Biochemist: The target is an Ig-like domain-containing protein, or possibly one domain of it, with this sequence: MNKIRFILGEDKHVKLLVRSPNDEPFTILTASYELARYTDIVVQGECDINEHYLDCKIAPKEKGTHILEVTYTVADSIRKARIEVEVV

The binder is a nanobody, numbered sequentially rather than by an antibody scheme, and it starts as: EVQLVESGGGVVQPGGSLRLSCAASGFTIGDYTLYWYRQAAGIERELIARINKDGIIFYVDSVKGRFTISRDNSENTMYLQMNSLRAEDTGLYYCAKLRFSPGGGYHAIWGQGTLVTVSS

Computed backbone of the complex, before any changes:
Amino acid sequence: MNKIRFILGEDKHVKLLVRSPNDEPFTILTASYELARYTDIVVQGECDINEHYLDCKIAPKEKGTHILEVTYTVADSIRKARIEVEVV
Amino acid sequence: EVQLVESGGGVVQPGGSLRLSCAASGFTIGDYTLYWYRQAAGIERELIARINKDGIIFYVDSVKGRFTISRDNSENTMYLQMNSLRAEDTGLYYCAKLRFSPGGGYHAIWGQGTLVTVSS
Repeated sequence: MNKIRFILGEDKHVKLLVRSPNDEPFTILTASYELARYTDIVVQGECDINEHYLDCKIAPKEKGTHILEVTYTVADSIRKARIEVEVV
Repeated sequence: EVQLVESGGGVVQPGGSLRLSCAASGFTIGDYTLYWYRQAAGIERELIARINKDGIIFYVDSVKGRFTISRDNSENTMYLQMNSLRAEDTGLYYCAKLRFSPGGGYHAIWGQGTLVTVSS
């Protein structure tokens, strides 16, 4: 799992590149994120879509280890990516 | 209450132009991604254009170069300028805002639609 670090009070962009396994063309239709600490969702919102990059602007509200879960749709498929976010 | 109201549809000859409006209330359009969809008879709605919060725009290939999405935050309204219209562009045009649920599910908030008919 990818890991990134924030300092509490930062408001930064987290960018994800979505790739097709065989470089087949695809279109991302929707994208959203949830930033959670343990079982509690702390922040959530929409991700901006720029071709195959998902751009999620994140402002954590508390210190500690979080999971950023990005949910996006390609055609009829719902897909997820998870990133560990450590807030110090 | 979140509402979207489409207007500007009508009957036009092939090669003609129309400008659709999507007036929003209950939310600030600049804070959300907004979508244009269309629906031909007997077919499911299809995405045709999208504008993100940051102003990044997407068009499907069938309308790229002919349609232009824009928004006016001061009027809380999104627009679709449709040029070089073809018979295949005939259908109901909807604007939409998505509402996301915990766990990544979503549903669309639609307007009532505005009818575009392209016929000779």

Where does it sit?

Structural biologist: Mostly on beta strands, around target residues Thr27 to Glu34 and Glu46 to Asn50, which offer exposed backbone and several acidic side chains. All the structures and effects here are computed predictions, not measurements, and real binding may differ.

Biochemist: Is it a worse binder with tyrosine in place of Pro102, in its CDR3?

Structural biologist: Yes, it is predicted to bind worse. The proline only grazes target Glu34 and Ile41, and with tyrosine the binder cannot be placed reliably. Proline's rigidity may help shape the loop. The starting sequence remains the working design.

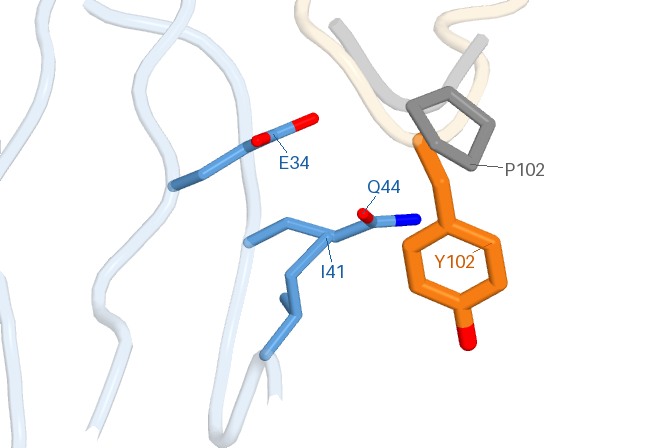
Tyrosine in place of Pro102 near target Glu34, Ile41 and Gln44, with the old side chain gray, the new one orange and target residues blue. In every panel, a dashed line is a polar contact in that particular model; the description keeps to bonds found in a majority of the models.

Biochemist: Does asparagine in place of Thr33, in CDR1, weaken or strengthen binding?

Structural biologist: It strengthens predicted binding. Threonine hydrogen-bonds to target Glu46 through both backbone and side chain. Asparagine gives up the backbone bond but keeps the other, rests against Glu46 and reaches the backbone of target Cys47, probably because its amide extends farther. Nearby, binder Tyr35 gains a bond to target Glu46. The mutation joins the working design.

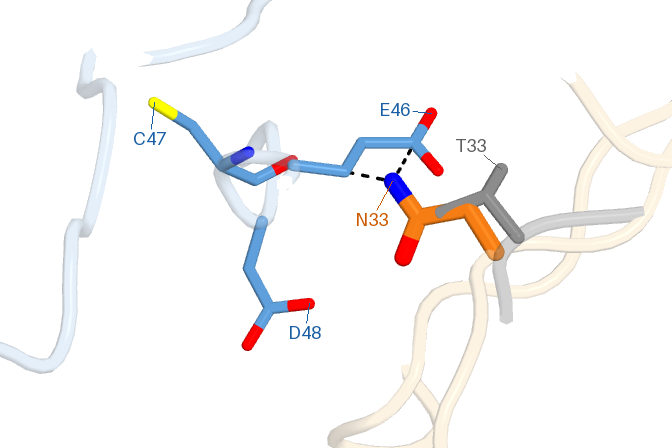
Asparagine in place of Thr33, with target Glu46, Cys47 and Asp48.

Biochemist: Does a design with arginine in place of Asn33 and leucine in place of Lys53, in CDR2, outperform that one?

Structural biologist: No, it is expected to underperform badly. Asn33 bonds to target Glu46 and Cys47, and Lys53 forms a salt bridge with target Asp48. The variant has no dependable pose, and the blame cannot be divided between the mutations. Neither is kept.

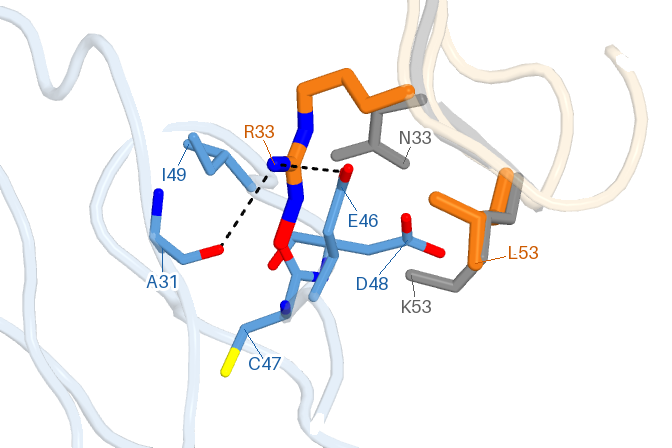
Arginine and leucine in place of Asn33 and Lys53, with target Ala31 and Glu46 to Ile49.

Biochemist: How does binding shift, if at all, with tyrosine in place of Leu98, in CDR3?

Structural biologist: The prediction shifts upward. Both side chains lie against target Thr30, which the broader ring may cover better. Neighbors adjust too: binder Tyr35 moves its hydrogen bond from target Glu46 to the Leu29 backbone, and binder Asn33 now bonds to Glu46 through its backbone. The working design takes Tyr98.

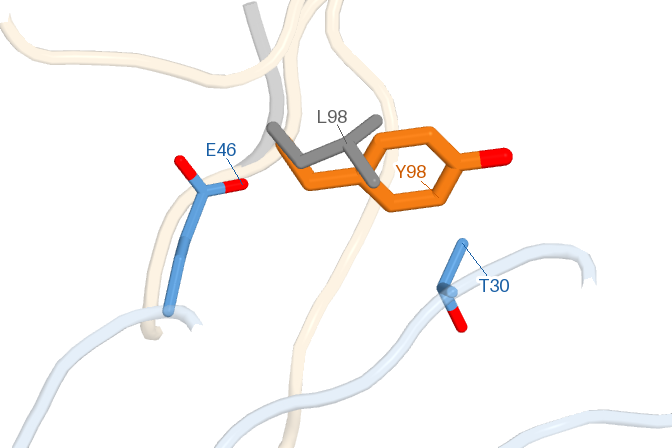
Tyrosine in place of Leu98, with target Thr30 and Glu46.

Biochemist: Is a design with tyrosine in place of Asn52 and histidine in place of Lys53 predicted to bind more strongly?

Structural biologist: No, it appears to bind far more weakly. In CDR2, Asn52 bonds to the backbone of target Ile49, while Lys53 pairs with target Asp48. Two rings may fit poorly so close to that strand, but the variant's placement is too uncertain to tell. Both are dropped.

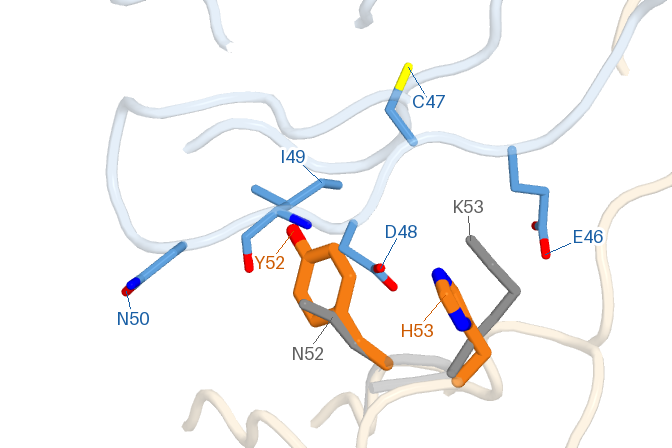
Tyrosine and histidine in place of Asn52 and Lys53, overlaid on the earlier pose, with target Glu46 to Asn50.

Biochemist: Is the binder worse with serine in place of Asp54, also in CDR2?

Structural biologist: No, it is predicted to bind better. The aspartate holds a negative charge close to target Asp48 and Asp55, whereas neutral serine hydrogen-bonds to Asp48. Relief of that repulsion seems to outweigh binder Lys53 losing its salt bridge and backbone bond to the same residue. Ser54 carries forward.

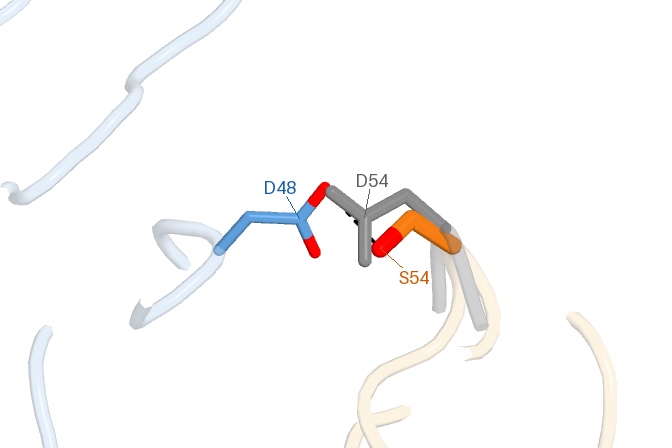
Serine in place of Asp54, with target Asp48.

Biochemist: Does isoleucine in place of Arg50 weaken or strengthen binding?

Structural biologist: It greatly weakens computed binding. This CDR2 arginine bonds to the backbone of target Ile28 and Leu29 and leans on Ile49. An isoleucine side chain cannot donate hydrogen bonds, which may be why no convincing complex emerges. Arg50 stays.

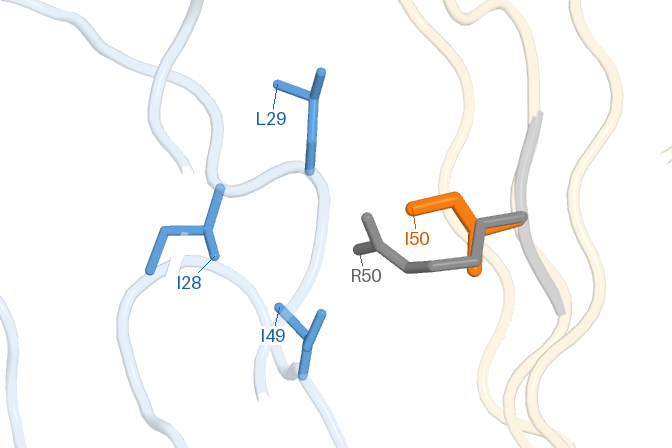
Isoleucine in place of Arg50, overlaid on the earlier pose, with target Ile28, Leu29 and Ile49.

Biochemist: Is it fair to say that proline in place of Phe100, in CDR3, outperforms the working design?

Structural biologist: No, it falls far short in the prediction. Phenylalanine covers target Ser32, Gln44 and Gly45; proline reaches only the latter two, and binder Tyr106 stops packing against target Glu46. Proline offers less surface and may also distort the loop, so Phe100 stays.

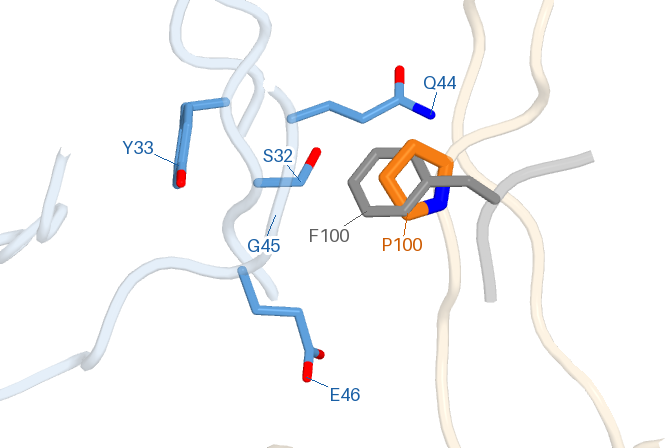
Proline in place of Phe100, with target Ser32, Tyr33 and Gln44 to Glu46.

Biochemist: Can you tell me how binding shifts with isoleucine in place of Tyr35, in CDR1?

Structural biologist: Sharply downward, as modelled. Tyrosine bonds to the backbone of target Leu29 and sits against Thr30, while isoleucine hardly reaches either. The position seems to need tyrosine's length and hydroxyl, and it keeps them.

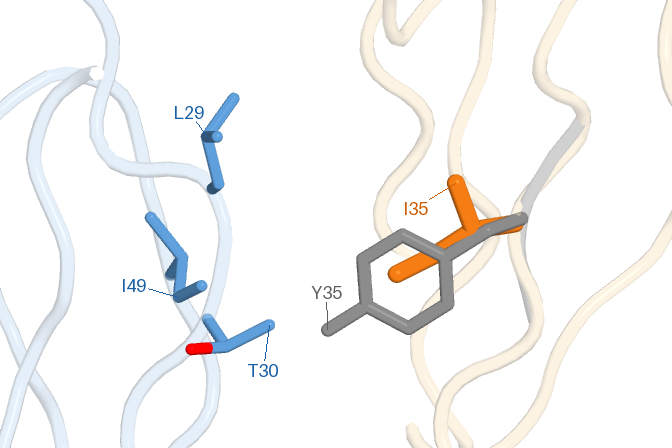
Isoleucine in place of Tyr35, with target Leu29, Thr30 and Ile49.

Biochemist: Is tyrosine in place of Asn33 predicted to give stronger binding?

Structural biologist: No, predicted binding is much weaker. Asparagine fits against target Glu46 and bonds to the Cys47 backbone, but the tyrosine variant finds no reliable position. The ring is plausibly too bulky there, and the mutation is set aside.

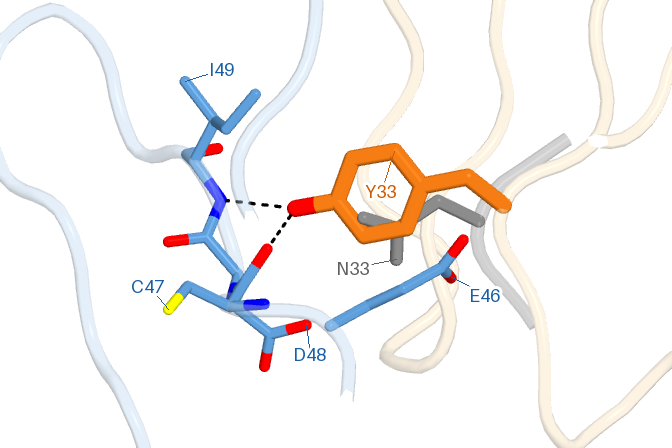
Tyrosine in place of Asn33, with target Glu46 to Ile49.

Biochemist: Does serine in place of Tyr98 make a worse binder?

Structural biologist: Yes, a far worse one by prediction. Serine gains a hydrogen bond to target Glu46, but the packing against target Thr30 disappears, and binder Tyr106 loses its own bond to Glu46. Together with the leucine comparison, this suggests that a large side chain over Thr30 matters. Tyr98 remains.

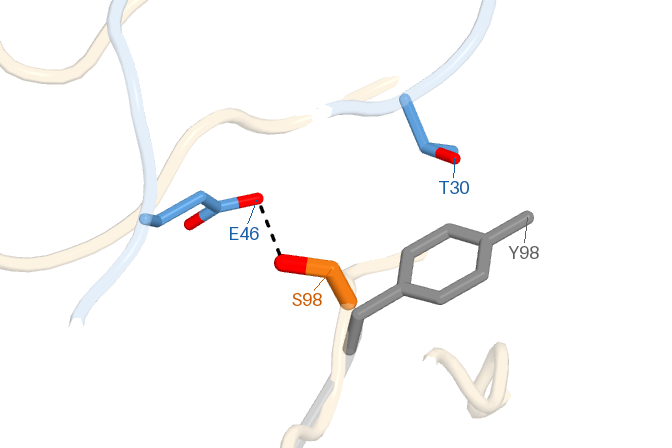
Serine in place of Tyr98, with target Thr30 and Glu46.

Biochemist: Do lysine in place of Arg50 and aspartate in place of Asn52 together weaken or strengthen binding?

Structural biologist: They are expected to weaken it severely. The original pair bonds to the target backbone at Ile28, Leu29 and Ile49; the new pair yields no trustworthy arrangement. Lysine lacks arginine's spread of donors, and aspartate would bring negative charge near target Asp48, so either could be responsible. Neither is adopted.

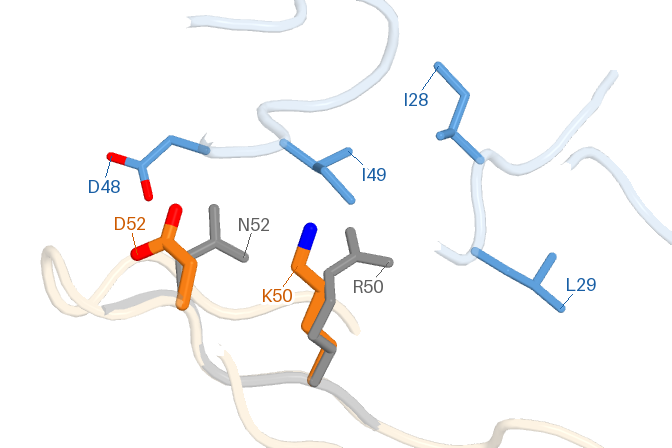
Lysine and aspartate in place of Arg50 and Asn52, overlaid on the earlier pose, with target Ile28, Leu29, Asp48 and Ile49.

Biochemist: Does proline in place of Asn33 outperform the working design?

Structural biologist: No, it is computed to underperform by a wide margin. Proline still touches target Glu46 but loses the hydrogen bonds to it and to Cys47, as one might expect of a residue with neither a backbone NH nor a polar side chain. Binder Tyr106 also lets go of Glu46. Asn33 is retained.

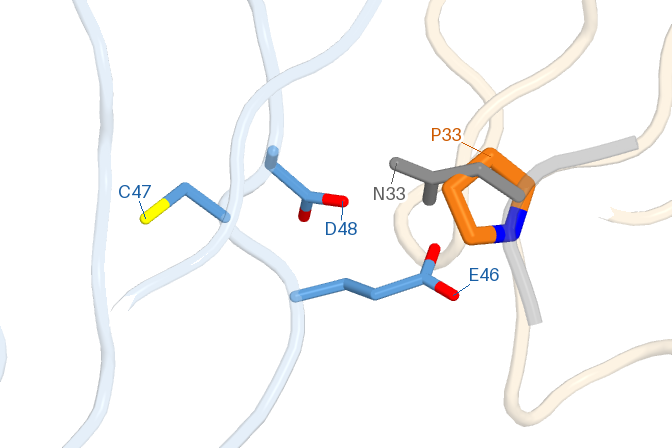
Proline in place of Asn33, with target Glu46, Cys47 and Asp48.

Biochemist: How does binding shift with phenylalanine in place of Asn33 and valine in place of Ile56, in CDR2?

Structural biologist: Predicted binding drops steeply. Asn33 holds target Glu46 and Cys47, and Ile56 rests on target Asn50; the variant's contacts cannot be assigned with confidence. The result with tyrosine at binder position 33 makes the ring a suspect, though valine's share is unknown. Both are left out.

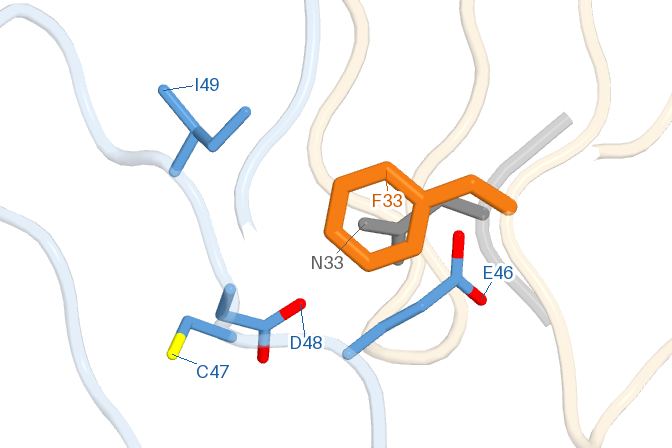
Phenylalanine in place of Asn33, with target Glu46 to Ile49.

Biochemist: Is a design with serine in place of Ile56 and valine in place of Tyr106, in CDR3, predicted to bind more strongly?

Structural biologist: Yes, it appears to. Serine hydrogen-bonds to target Asn50, where isoleucine only packs. Valine gives up tyrosine's contacts with target Ser32 and Glu46 and settles against Thr30. Binder Arg50 also trades its bond to the target backbone at Leu29 for one at Ile49. A polar partner for Asn50 and compact packing on Thr30 could each help, but their effects are not separated. Both enter the working design.

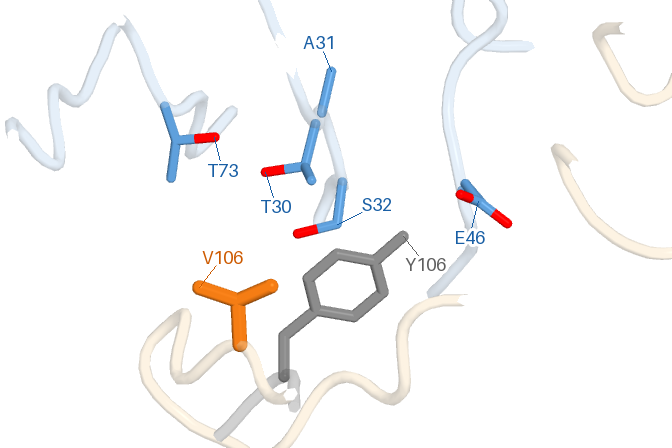
Valine in place of Tyr106, with target Thr30, Ala31, Ser32, Glu46 and Thr73.

Biochemist: Is the binder worse with methionine in place of Phe100?

Structural biologist: Yes, it is modelled as worse. Phenylalanine now spans target Thr30, Ser32 and Glu46, and methionine misses Glu46. A flexible chain seems only a partial substitute for the flat ring, so Phe100 is kept.

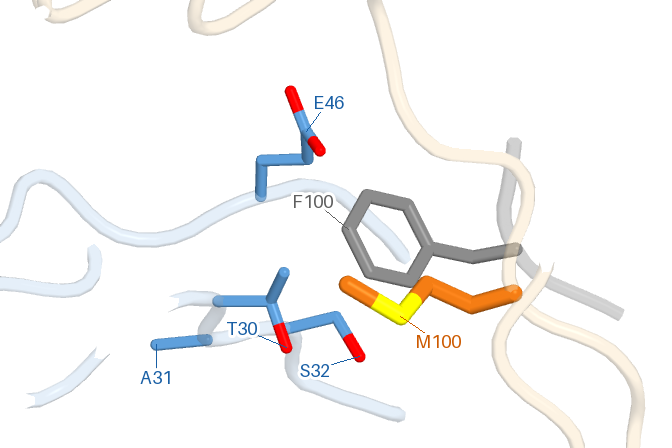
Methionine in place of Phe100, with target Thr30, Ala31, Ser32 and Glu46.

Biochemist: Does asparagine in place of Gly104, in CDR3, weaken or strengthen binding?

Structural biologist: It weakens expected binding. Glycine merely brushes target Glu34, Thr71 and Lys80. Asparagine adds a hydrogen bond to Lys80, but binder Gly103 loses its backbone bonds to target Glu34 and Lys80. Glycine probably permits the loop shape those bonds need, and it stays.

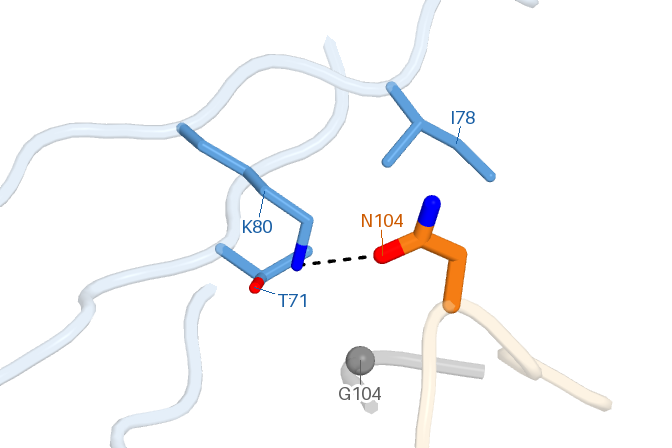
Asparagine in place of Gly104, with target Thr71, Ile78 and Lys80.

Biochemist: Would you say alanine in place of Asn33 outperforms the working design?

Structural biologist: No, it is predicted to underperform. Alanine preserves the backbone bond to target Glu46 but loses the packing there and the bond to target Cys47. Being small is apparently not enough, so asparagine remains.

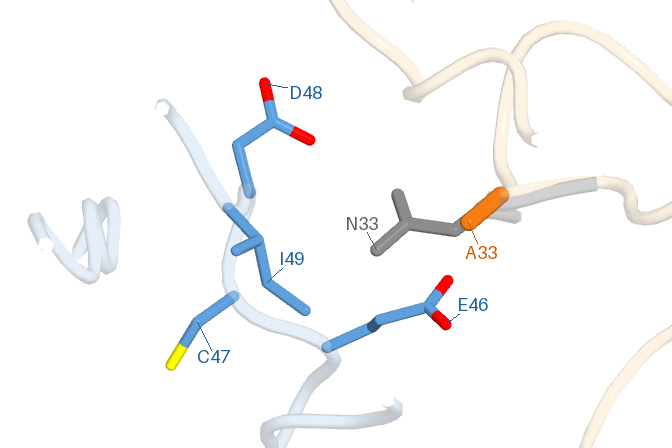
Alanine in place of Asn33, with target Glu46 to Ile49.

Biochemist: How does binding shift, if at all, with histidine in place of Tyr32, in CDR1?

Structural biologist: It holds about steady in the prediction. Either ring only skims target Glu46. Binder Leu47 and Phe58 lose their contacts with target Leu29 and Thr27, at no evident cost. The working design is unchanged.

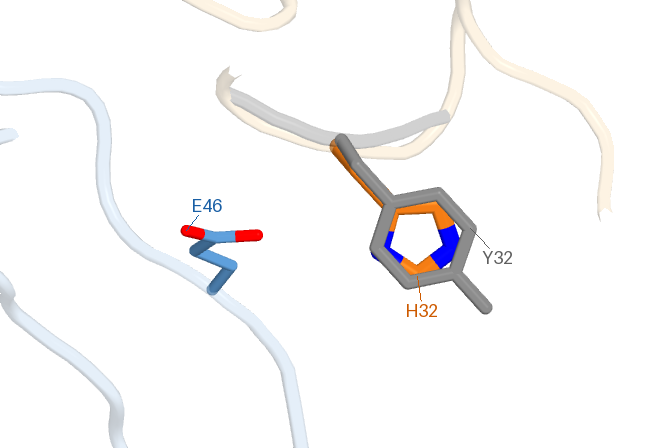
Histidine in place of Tyr32, with target Glu46.

Biochemist: Which design ranks highest overall?

Structural biologist: The one carrying Asn33, Ser54, Ser56, Tyr98 and Val106. It is predicted to bind far better than the start, with a confidently modelled interface. Its sequence is: EVQLVESGGGVVQPGGSLRLSCAASGFTIGDYNLYWYRQAAGIERELIARINKSGSIFYVDSVKGRFTISRDNSENTMYLQMNSLRAEDTGLYYCAKYRFSPGGGVHAIWGQGTLVTVSS

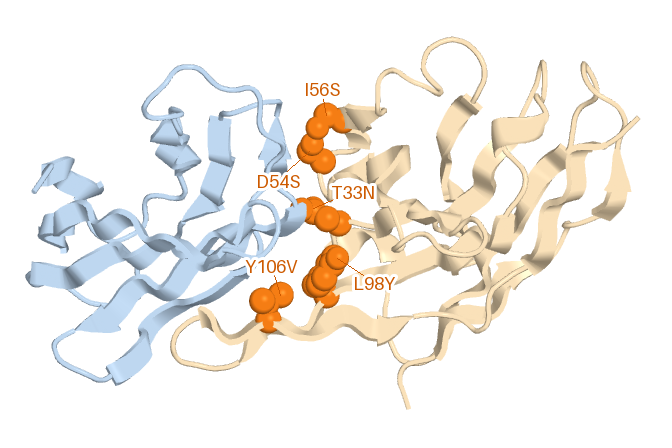
The whole final complex, with the target pale blue, the binder pale orange and side chains that differ from the start as orange spheres.

Biochemist: So what does this target want from a binder?

Structural biologist: The predictions favor hydrogen bonds to its exposed backbone: from binder Asn33 to target Cys47, binder Tyr35 to target Leu29, binder Arg50 to target Ile28 and Ile49, and binder Asn52 to target Ile49. Beside target Asp48, they prefer a small, neutral, polar residue at binder position 54.

In CDR3 they favor aromatic rings at 98 and 100 over the target's Thr30 and Ser32 patch, with Pro102 and Gly104 retained, probably so that the binder's Gly103 backbone can meet target Glu34 and Lys80. Serine at binder position 56 and valine at 106 are supported only as a pair, and position 32 accepts either ring tried.

They argue against bulky residues or proline at binder position 33, negative charge facing target Asp48, shrinking the rings at binder positions 35, 98 and 100, and adding a hydrogen bond at the expense of existing packing or backbone bonds.